Designing a minibinder against SecB

The target is the protein-export chaperone SecB from Bacillota.

Target sequence: MNNKEIKSSLHFIDYIVNFIEFHRNDDFEESTPNIDFNINREVDYLEDEDNTMLVTIEVTLFDNPKENNYPFSMKLNVTGIFELENIALDKRESFAEVNSVAILFPYIRSLITTYTSNSNVPPLILPPINVLKLIEKEKEKEKIKKIK

Starting binder sequence: SSYTYEEKREEFRRRAEEAVDYLHEVLDEEDDEPAEVLLEMIEQALEALDRSIEQAFNLAEFGLEVVVDNPEEVSEELIEMAREFLEVLDELR

Folding the sequences together gives this model.
Amino acid sequence: MNNKEIKSSLHFIDYIVNFIEFHRNDDFEESTPNIDFNINREVDYLEDEDNTMLVTIEVTLFDNPKENNYPFSMKLNVTGIFELENIALDKRESFAEVNSVAILFPYIRSLITTYTSNSNVPPLILPPINVLKLIEKEKEKEKIKKIK
Amino acid sequence: SSYTYEEKREEFRRRAEEAVDYLHEVLDEEDDEPAEVLLEMIEQALEALDRSIEQAFNLAEFGLEVVVDNPEEVSEELIEMAREFLEVLDELR
């Protein structure tokens, strides 16, 4: 059975790195801090022939590094390009939005590890954190915003 | 070192297709969000496989880690399958 017959309503096309910011903390007092990161997500649906969904993920690592004694701070902004195949997508929007983050996260993790490995800081691998919980928190924020 | 790229690709494909079949059976019985995420990640990995074995492994690994790290949300059988697949990935790398 080929994988195209095992149907997904979400087709990942590619991703784009919009920017990377990196700031070393020259005042860092050697320690082993826990990895502190935050993920924000924005979703845009295009009205085109392919039903394109753009998912922008912004990851902030070690925010406020001088105040928190982190060795550096980093911010990564990536847009994933997806195509939706199912016309009943309105019922499946939360599923597609959850899976898009899950699909993008391994690419984001690899980018962070590659960049930190080449930046003369200890290489950083984002932990296998409960991404489902993080995505659920983002859904609650989005519902609150839309209530206005 | 003990595997060529073709051997890695074929062994990954075999294991991934077995997992897809199993996950379809799980999802036919009831909703299971971690299983749905894992199925999507493995399908994405299979689509990436011919272009990049590394990306395919990273995609599958992430989906498997989601299952293993959420033991109270999934069956013990699904966790065991995910752990076995993660062991295969470690051997192939």
């Amino acid at each position: 059975m080929n994988n195209k017959e095992i149907k997904s309503s979400l087709h990942f096309i590619d991703y784009i790195v919009n920017f990377i910011e990196f700031h070393r903390n020259d005042d860092f007092e050697e320690s082993t801090p826990n990895i502190d990161f935050n993920i924000n997500r924005e979703v845009d649906y295009l009205e085109d022939e392919d039903n394109t969904m753009l998912v922008t993920i912004e990851v902030t690592l070690f925010d406020n590094p001088k105040e928190n004694n982190y060795p550096f701070s980093m911010k990564l902004n990536v847009t994933g390009i997806f195509e939706l195949e199912n016309i009943a997508l309105d019922k499946r929007e939360s599923f597609a939005e959850v899976n898009s983050v899950a699909i993008l996260f391994p690419y984001i993790r690899s980018l962070i590890t590659t960049y930190t490995s080449n930046s003369n800081v200890p290489p950083l691998i984002l932990p296998p954190i409960n991404v489902l919980k993080l995505i659920e928190k983002e859904k609650e924020k989005e519902k609150i915003k839309k209530i206005k | 070192s003990s595997y060529t790229y073709e051997e890695k690709r074929e062994e990954f494909r075999r294991r991934a297709e077995e997992a897809v079949d199993y996950l379809h059976e799980v999802l036919d019985e009831e909703d299971d969000e971690p299983a749905e995420v894992l199925l999507e990640m493995i399908e994405q990995a299979l689509e990436a496989l011919d272009r990049s074995i590394e990306q395919a492994f990273n995609l599958a690994e992430f989906g498997l880690e989601v299952v293993v790290d959420n033991p109270e949300e999934v069956s013990e059988e699904l966790i065991e399958m995910a752990r076995e697949f993660l062991e295969v990935l470690d051997e192939l790398r």

All structures here are computed rather than measured, so every effect on binding is a prediction.

1. What happens when the starting binder receives E36G/V37Y in helix 2? Predicted affinity decreases. Binder Glu36 lay against target Phe95, while Val37 grazed target Val98, Asn99 and Leu132. The candidate cannot be placed reliably, so we can only infer that glycine may loosen the helix or tyrosine crowd the interface. The start remains the working design.

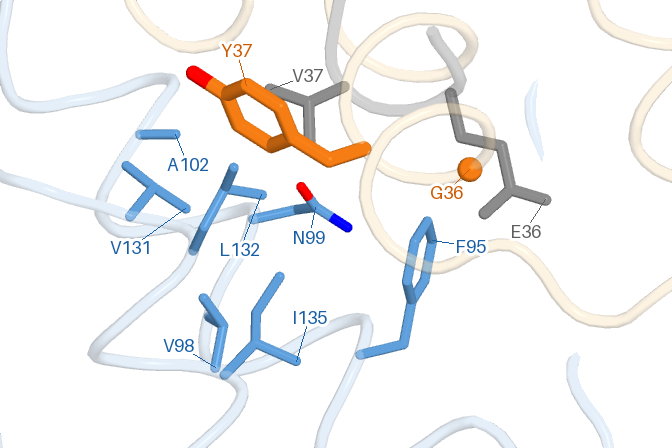
E36G/V37Y, with old side chains in gray, new ones in orange and target residues, including Phe95, Asn99 and Leu132, in blue. Each close-up shows one of several predicted models, with close polar atoms joined by dashes; the discussion ignores those that don't recur across predictions.

2. How does V37I/E40L, on the same helix, compare? It increases predicted affinity and becomes the working design. Binder Ile37 rests on target Leu132, which valine only brushed. Leu40 gives up glutamate's hydrogen bond to target Ser8, keeps target Asn99 and reaches Ile103. Added nonpolar contact may explain the gain, though neither mutation can be credited alone.

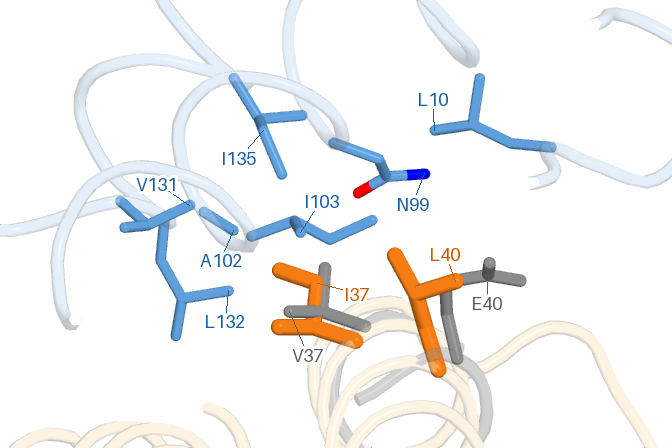
V37I/E40L beside target Asn99, Ile103 and Leu132.

3. What would you expect from M41R/N70V? Predicted affinity decreases sharply, and the pair is dropped. Binder Met41, in helix 2, covered target Ala102, Ile103 and Pro106, and loop residue Asn70 hydrogen-bonded to target Asn130. No dependable complex emerges, but a charge plausibly suits that nonpolar patch poorly, and valine's side chain cannot hydrogen-bond.

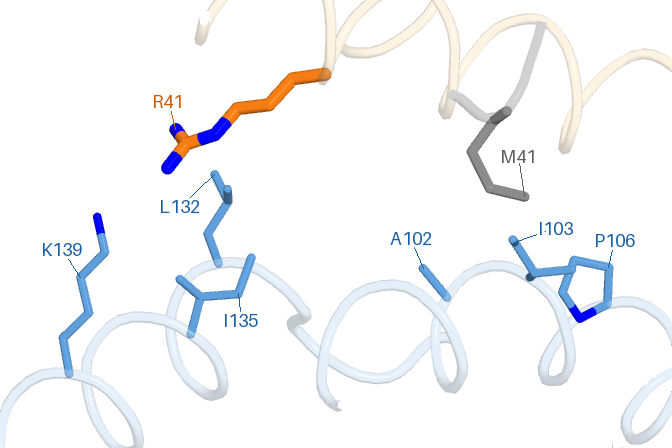
M41R laid onto the earlier design's pose, near target Ala102, Ile103 and Pro106.

4. Where does P34L/I37V/Q55E take us? Predicted affinity increases, and all three mutations carry forward. In binder helix 2, Leu34 meets target Leu132 as proline did, while the restored Val37 withdraws from it. In helix 3, Glu55 keeps glutamine's contact with target Tyr107 and adds a hydrogen bond, and binder Val66 moves from target Leu132 to Val131. A carboxylate is a good partner for a tyrosine hydroxyl, so that bond may contribute.

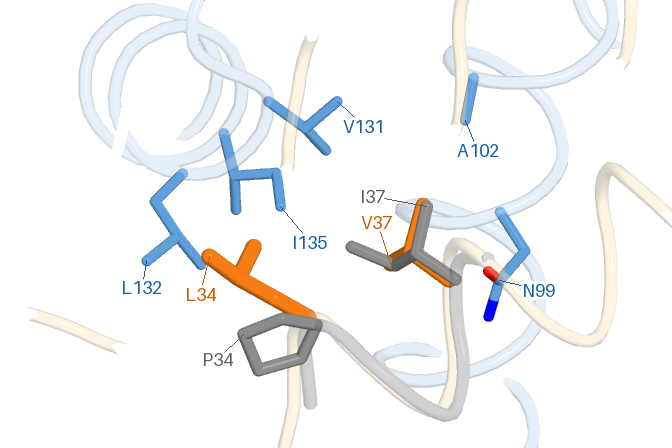
P34L/I37V with target Asn99, Ala102 and Leu132.

5. What does E55Y/F62I do in helix 3? It brings a large decrease in predicted affinity and is set aside. Binder Glu55 bonded to target Tyr107, and Phe62 nestled among target Ala102, Phe105, Pro106 and Val131. The new arrangement is uncertain, but branched isoleucine may fill the flat ring's space badly, and tyrosine may be too bulky at 55.

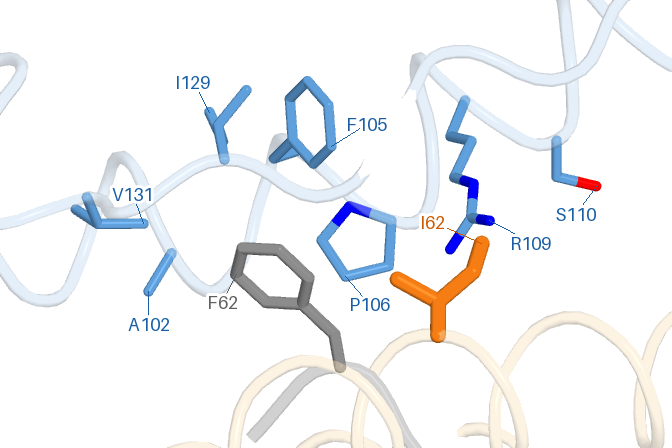
F62I among target Ala102, Phe105, Pro106 and Val131.

6. And if we try H24F/M41V? Predicted affinity decreases, so the working design stands. In binder helix 1, position 24 trades target Lys7 for Asn3. Val41 reaches only target Ala102, losing methionine's contacts with Ile103 and Pro106. This suggests that position 41 needs length as well as nonpolar character, although Phe24 may share the cost.

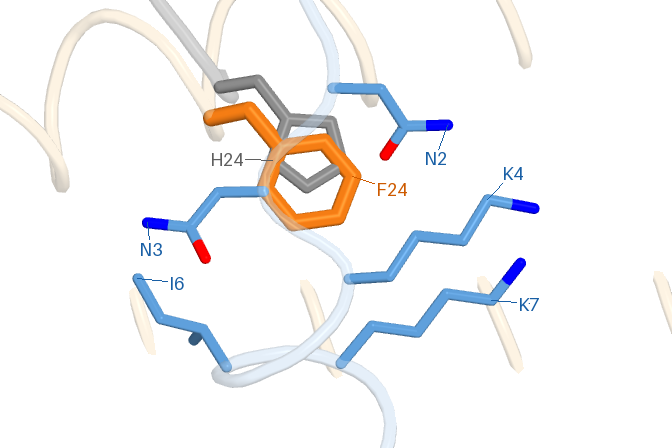
H24F near target Asn3 and Lys7.

7. How does E55Q/F62Y fare? Predicted affinity decreases greatly, and neither mutation is kept. Binder Gln55 still touches target Tyr107, but without the hydrogen bond. Tyr62 keeps target Ala102, Phe105 and Pro106, leaves Val131 and bonds to the backbone of Ile129. Binder His24 and Val66 also lose target Lys7 and Val131, respectively. The cost could come from the missing bond at 55, from accommodating the hydroxyl, or both.

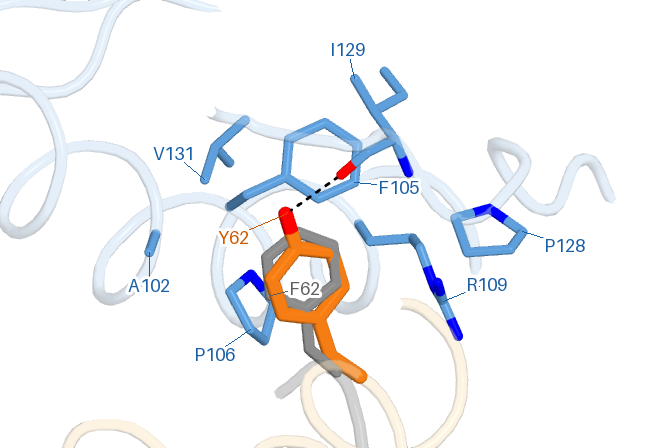
F62Y with target Phe105, Pro106, Ile129 and Val131.

8. What follows from E36W/L59M? The candidate decreases predicted affinity and is left behind. Binder Glu36 only skimmed target Ile6, whereas Trp36 lies against target Lys4 and Lys7, and binder His24 loses its contact with that Lys7. In helix 3, Met59 retains target Ile103 and Tyr107 but lacks leucine's contact with Pro106. Leucine's branched shape may fit this patch more closely.

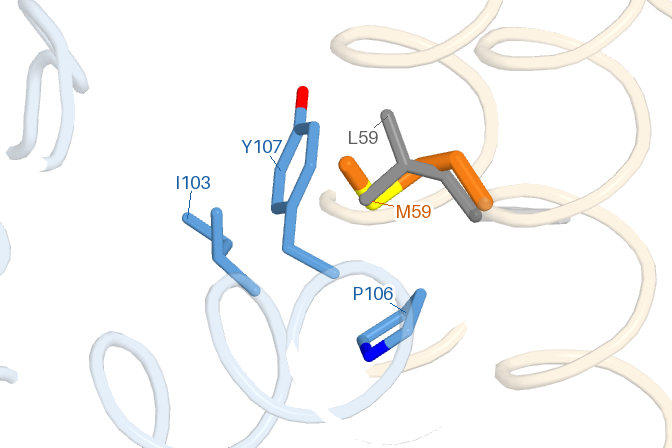
L59M beside target Ile103, Pro106 and Tyr107.

9. Which way does E55T/F62M go? Predicted affinity decreases steeply, leaving the working design unchanged. There is no trustworthy model of the new contacts. Threonine may be too short to reach target Tyr107 as Glu55 did, and flexible methionine may poorly replace the ring lying against target Phe105 and Pro106.

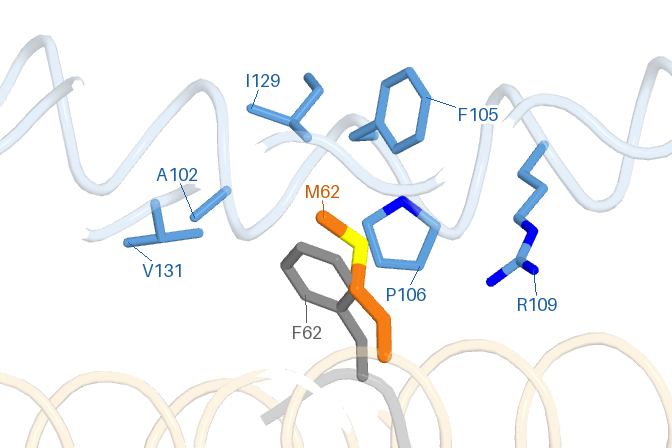
F62M among target Phe105, Pro106 and Val131.

10. What about Q44M/N58E? A large decrease in predicted affinity rules it out. Binder Gln44, in helix 2, leaned on target Phe12, while Asn58, in helix 3, scarcely reached target Pro106 and Ser110. The candidate finds no convincing placement, and these modest contacts do not explain so large an effect.

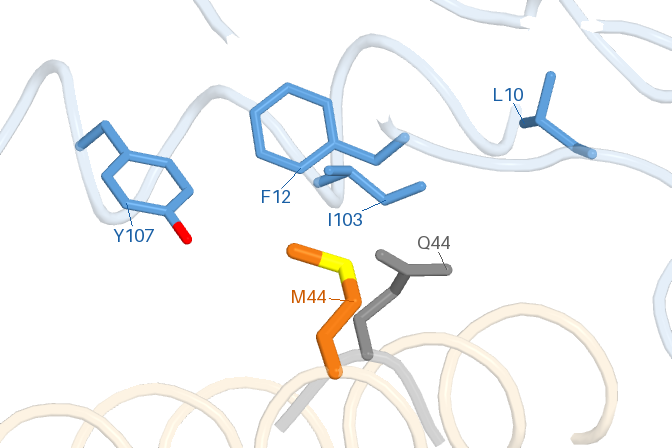
Q44M near target Leu10, Phe12 and Ile103.

11. How would you rank E36D/F62L? Predicted affinity decreases markedly, and the pair is discarded. Binder Glu36 had only a glancing contact with target Ile6, so suspicion falls on removing the Phe62 ring from the patch around target Phe105. With the bound arrangement unresolved, this remains an inference, though it agrees with the isoleucine and methionine candidates.

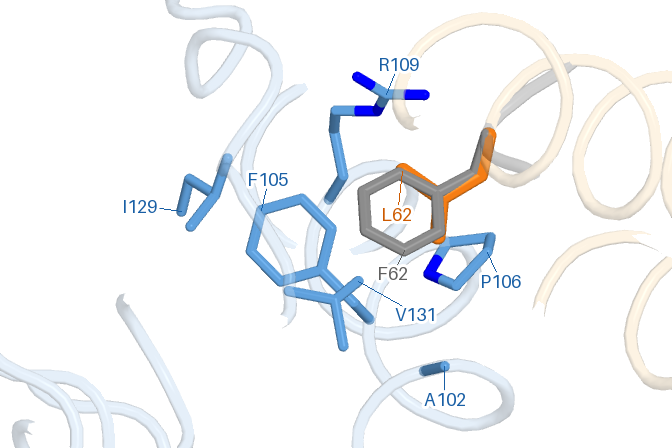
F62L laid onto the earlier design's pose, with target Ala102, Phe105 and Pro106.

12. What comes of L34E/L40E in helix 2? Predicted affinity increases greatly, making this the working design. Binder Glu34 keeps leucine's contact with target Leu132 and adds a hydrogen bond to Asn130. Glu40 leaves target Ile103, regains the Ser8 bond and lies along Phe95 and Asn99. The binder also shifts: Phe62 trades target Ala102 for Arg109, Val66 gains target Pro128 and Asn130, Met41 loses target Ile103, and His24 loses target Lys7. Glutamate can pack with its stem and bond with its tip, which may suit both sites. Since Leu40 belonged to an earlier improvement, however, Glu40 is not shown to be better by itself.

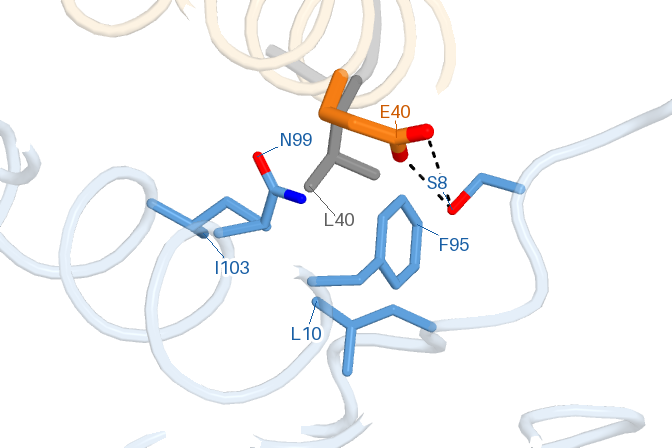
L40E with target Ser8, Phe95, Asn99 and Ile103.

13. What is the effect of E33I/R51V, also in helix 2? Predicted affinity decreases sharply, so neither mutation stays. Binder Glu33 rested on target Leu132, and Arg51 just brushed target Tyr107. The candidate yields no reliable complex, and the old contacts offer no clear explanation.

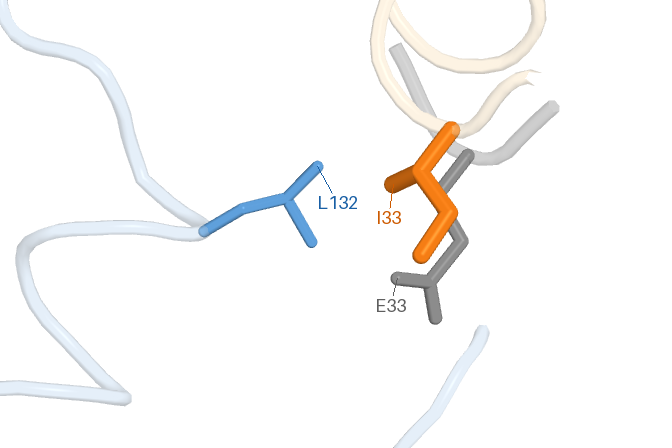
E33I laid onto the earlier design's pose, beside target Leu132.

14. Where would you place F62Y/N70E? Predicted affinity is essentially unchanged, and the working design is retained. Binder Tyr62 keeps the ring's contacts with target Phe105, Pro106, Arg109 and Pro128, and hydrogen-bonds to the Ile129 backbone. Asn70 touched target Asn130 and bonded to Lys133; Glu70 bonds to the former and forms a salt bridge with the latter. Binder Met41 regains target Ile103, but binder Glu72 loses its own bridge to target Lys133, so gains and losses may cancel. Tyrosine at 62 thus appears tolerable in this setting.

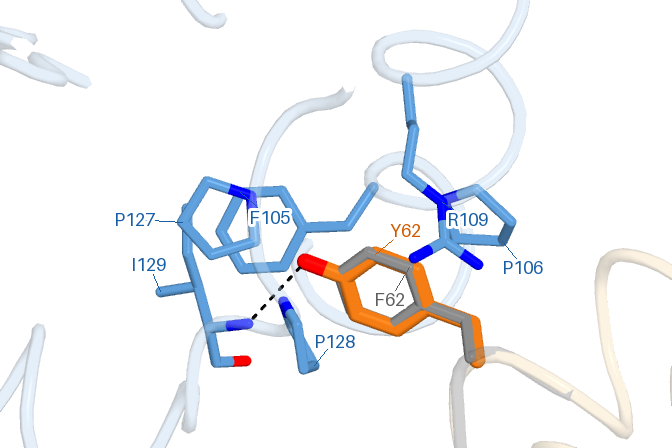
F62Y among target Phe105, Arg109, Pro128 and Ile129.

15. How does the binder respond to E65Q/D69L in helix 3? Its predicted affinity decreases greatly, and the candidate is rejected. Gln65 turns glutamate's salt bridge with target Arg109 into a neutral side chain's hydrogen bond, while both mutated positions still touch target Pro128. Elsewhere, binder Met41 gains target Ile103, and Gln44 leaves target Phe12 to bond with the Leu10 backbone. Removing negative charge near the arginine is a plausible cause.

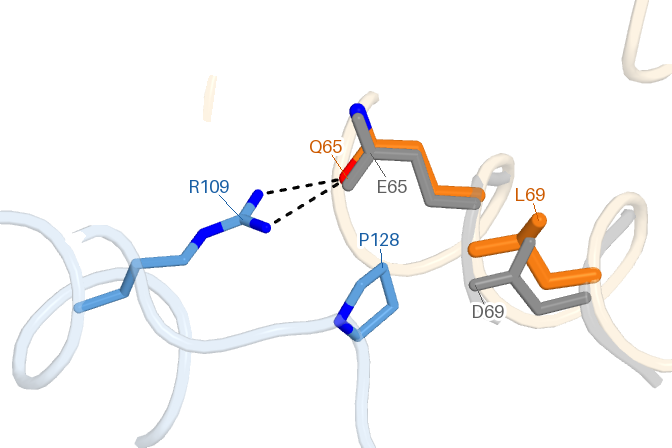
E65Q/D69L beside target Arg109 and Pro128.

16. What might D28Q/M41P do? The result is a steep decrease in predicted affinity, so the working design holds. Binder Asp28, in helix 1, had no consistent target contact, whereas Met41 sat against target Ala102 and Pro106. The new contacts cannot be established, but proline probably both disturbs helix 2 and lacks methionine's reach.

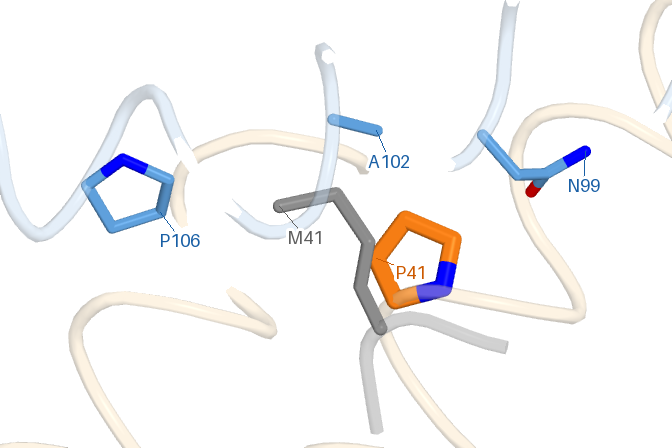
M41P near target Asn99, Ala102 and Pro106.

17. How does E34L/V37M/L59Y turn out? Predicted affinity decreases by a wide margin, and the mutations are not adopted. Binder Glu34 bonded to target Asn130, Val37 touched target Leu132, and Leu59 fitted against target Ile103, Pro106 and Tyr107. No credible placement results. Leucine cannot supply that bond, and the larger residues at 37 and 59 may crowd the interface.

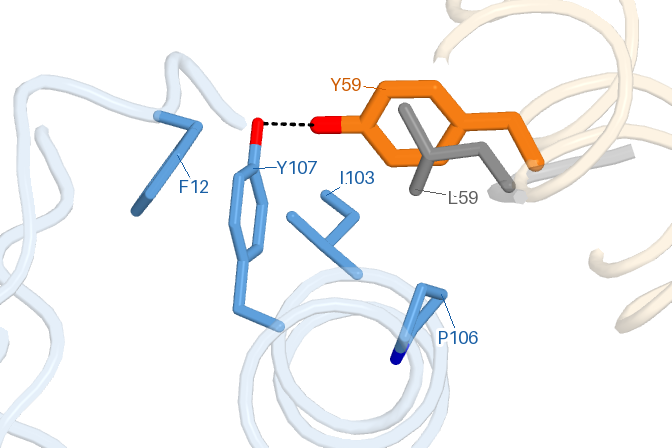
L59Y with target Phe12, Ile103, Pro106 and Tyr107.

The best design overall is candidate 12. It differs from the start by P34E/Q55E, with a large increase in predicted affinity and a confidently modelled interface.

Final binder sequence: SSYTYEEKREEFRRRAEEAVDYLHEVLDEEDDEEAEVLLEMIEQALEALDRSIEEAFNLAEFGLEVVVDNPEEVSEELIEMAREFLEVLDELR

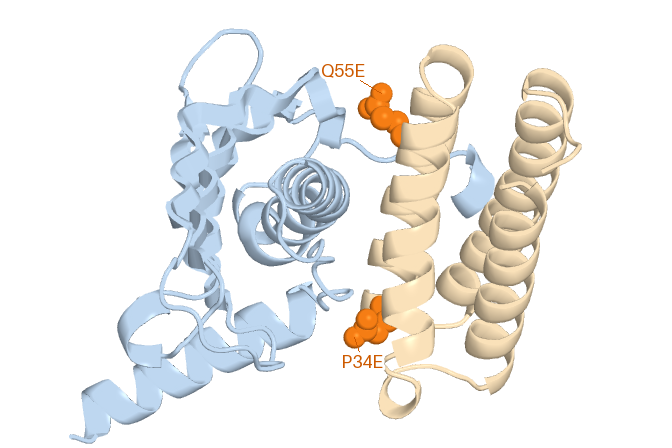
The whole final complex, with the target in pale blue, the binder in pale orange and side chains that differ from the start as orange spheres.

What, then, does SecB want from a binder? The predictions favor a nonpolar center on binder helices 2 and 3: a long Met41, a branched Leu59 and an aromatic Phe62, gathered around target Pro106. Beside them, compact Val37 and Val66 meet target Leu132 and Pro128, respectively, and Gln44 meets target Phe12.

Around that center, the predictions favor acidic side chains with specific partners. Binder Glu34, Glu40 and Glu55 hydrogen-bond to target Asn130, Ser8 and Tyr107, in that order. Binder Glu65 pairs with target Arg109, and loop residues Glu72 and Glu73 with target Lys133.

They disfavor candidates with a charged, short or helix-breaking residue at 41, a nonaromatic residue at 62, a replacement for Leu59, or a loss of charge at 55 or 65. Because every candidate combines mutations, each of these preferences is an inference from the series as a whole.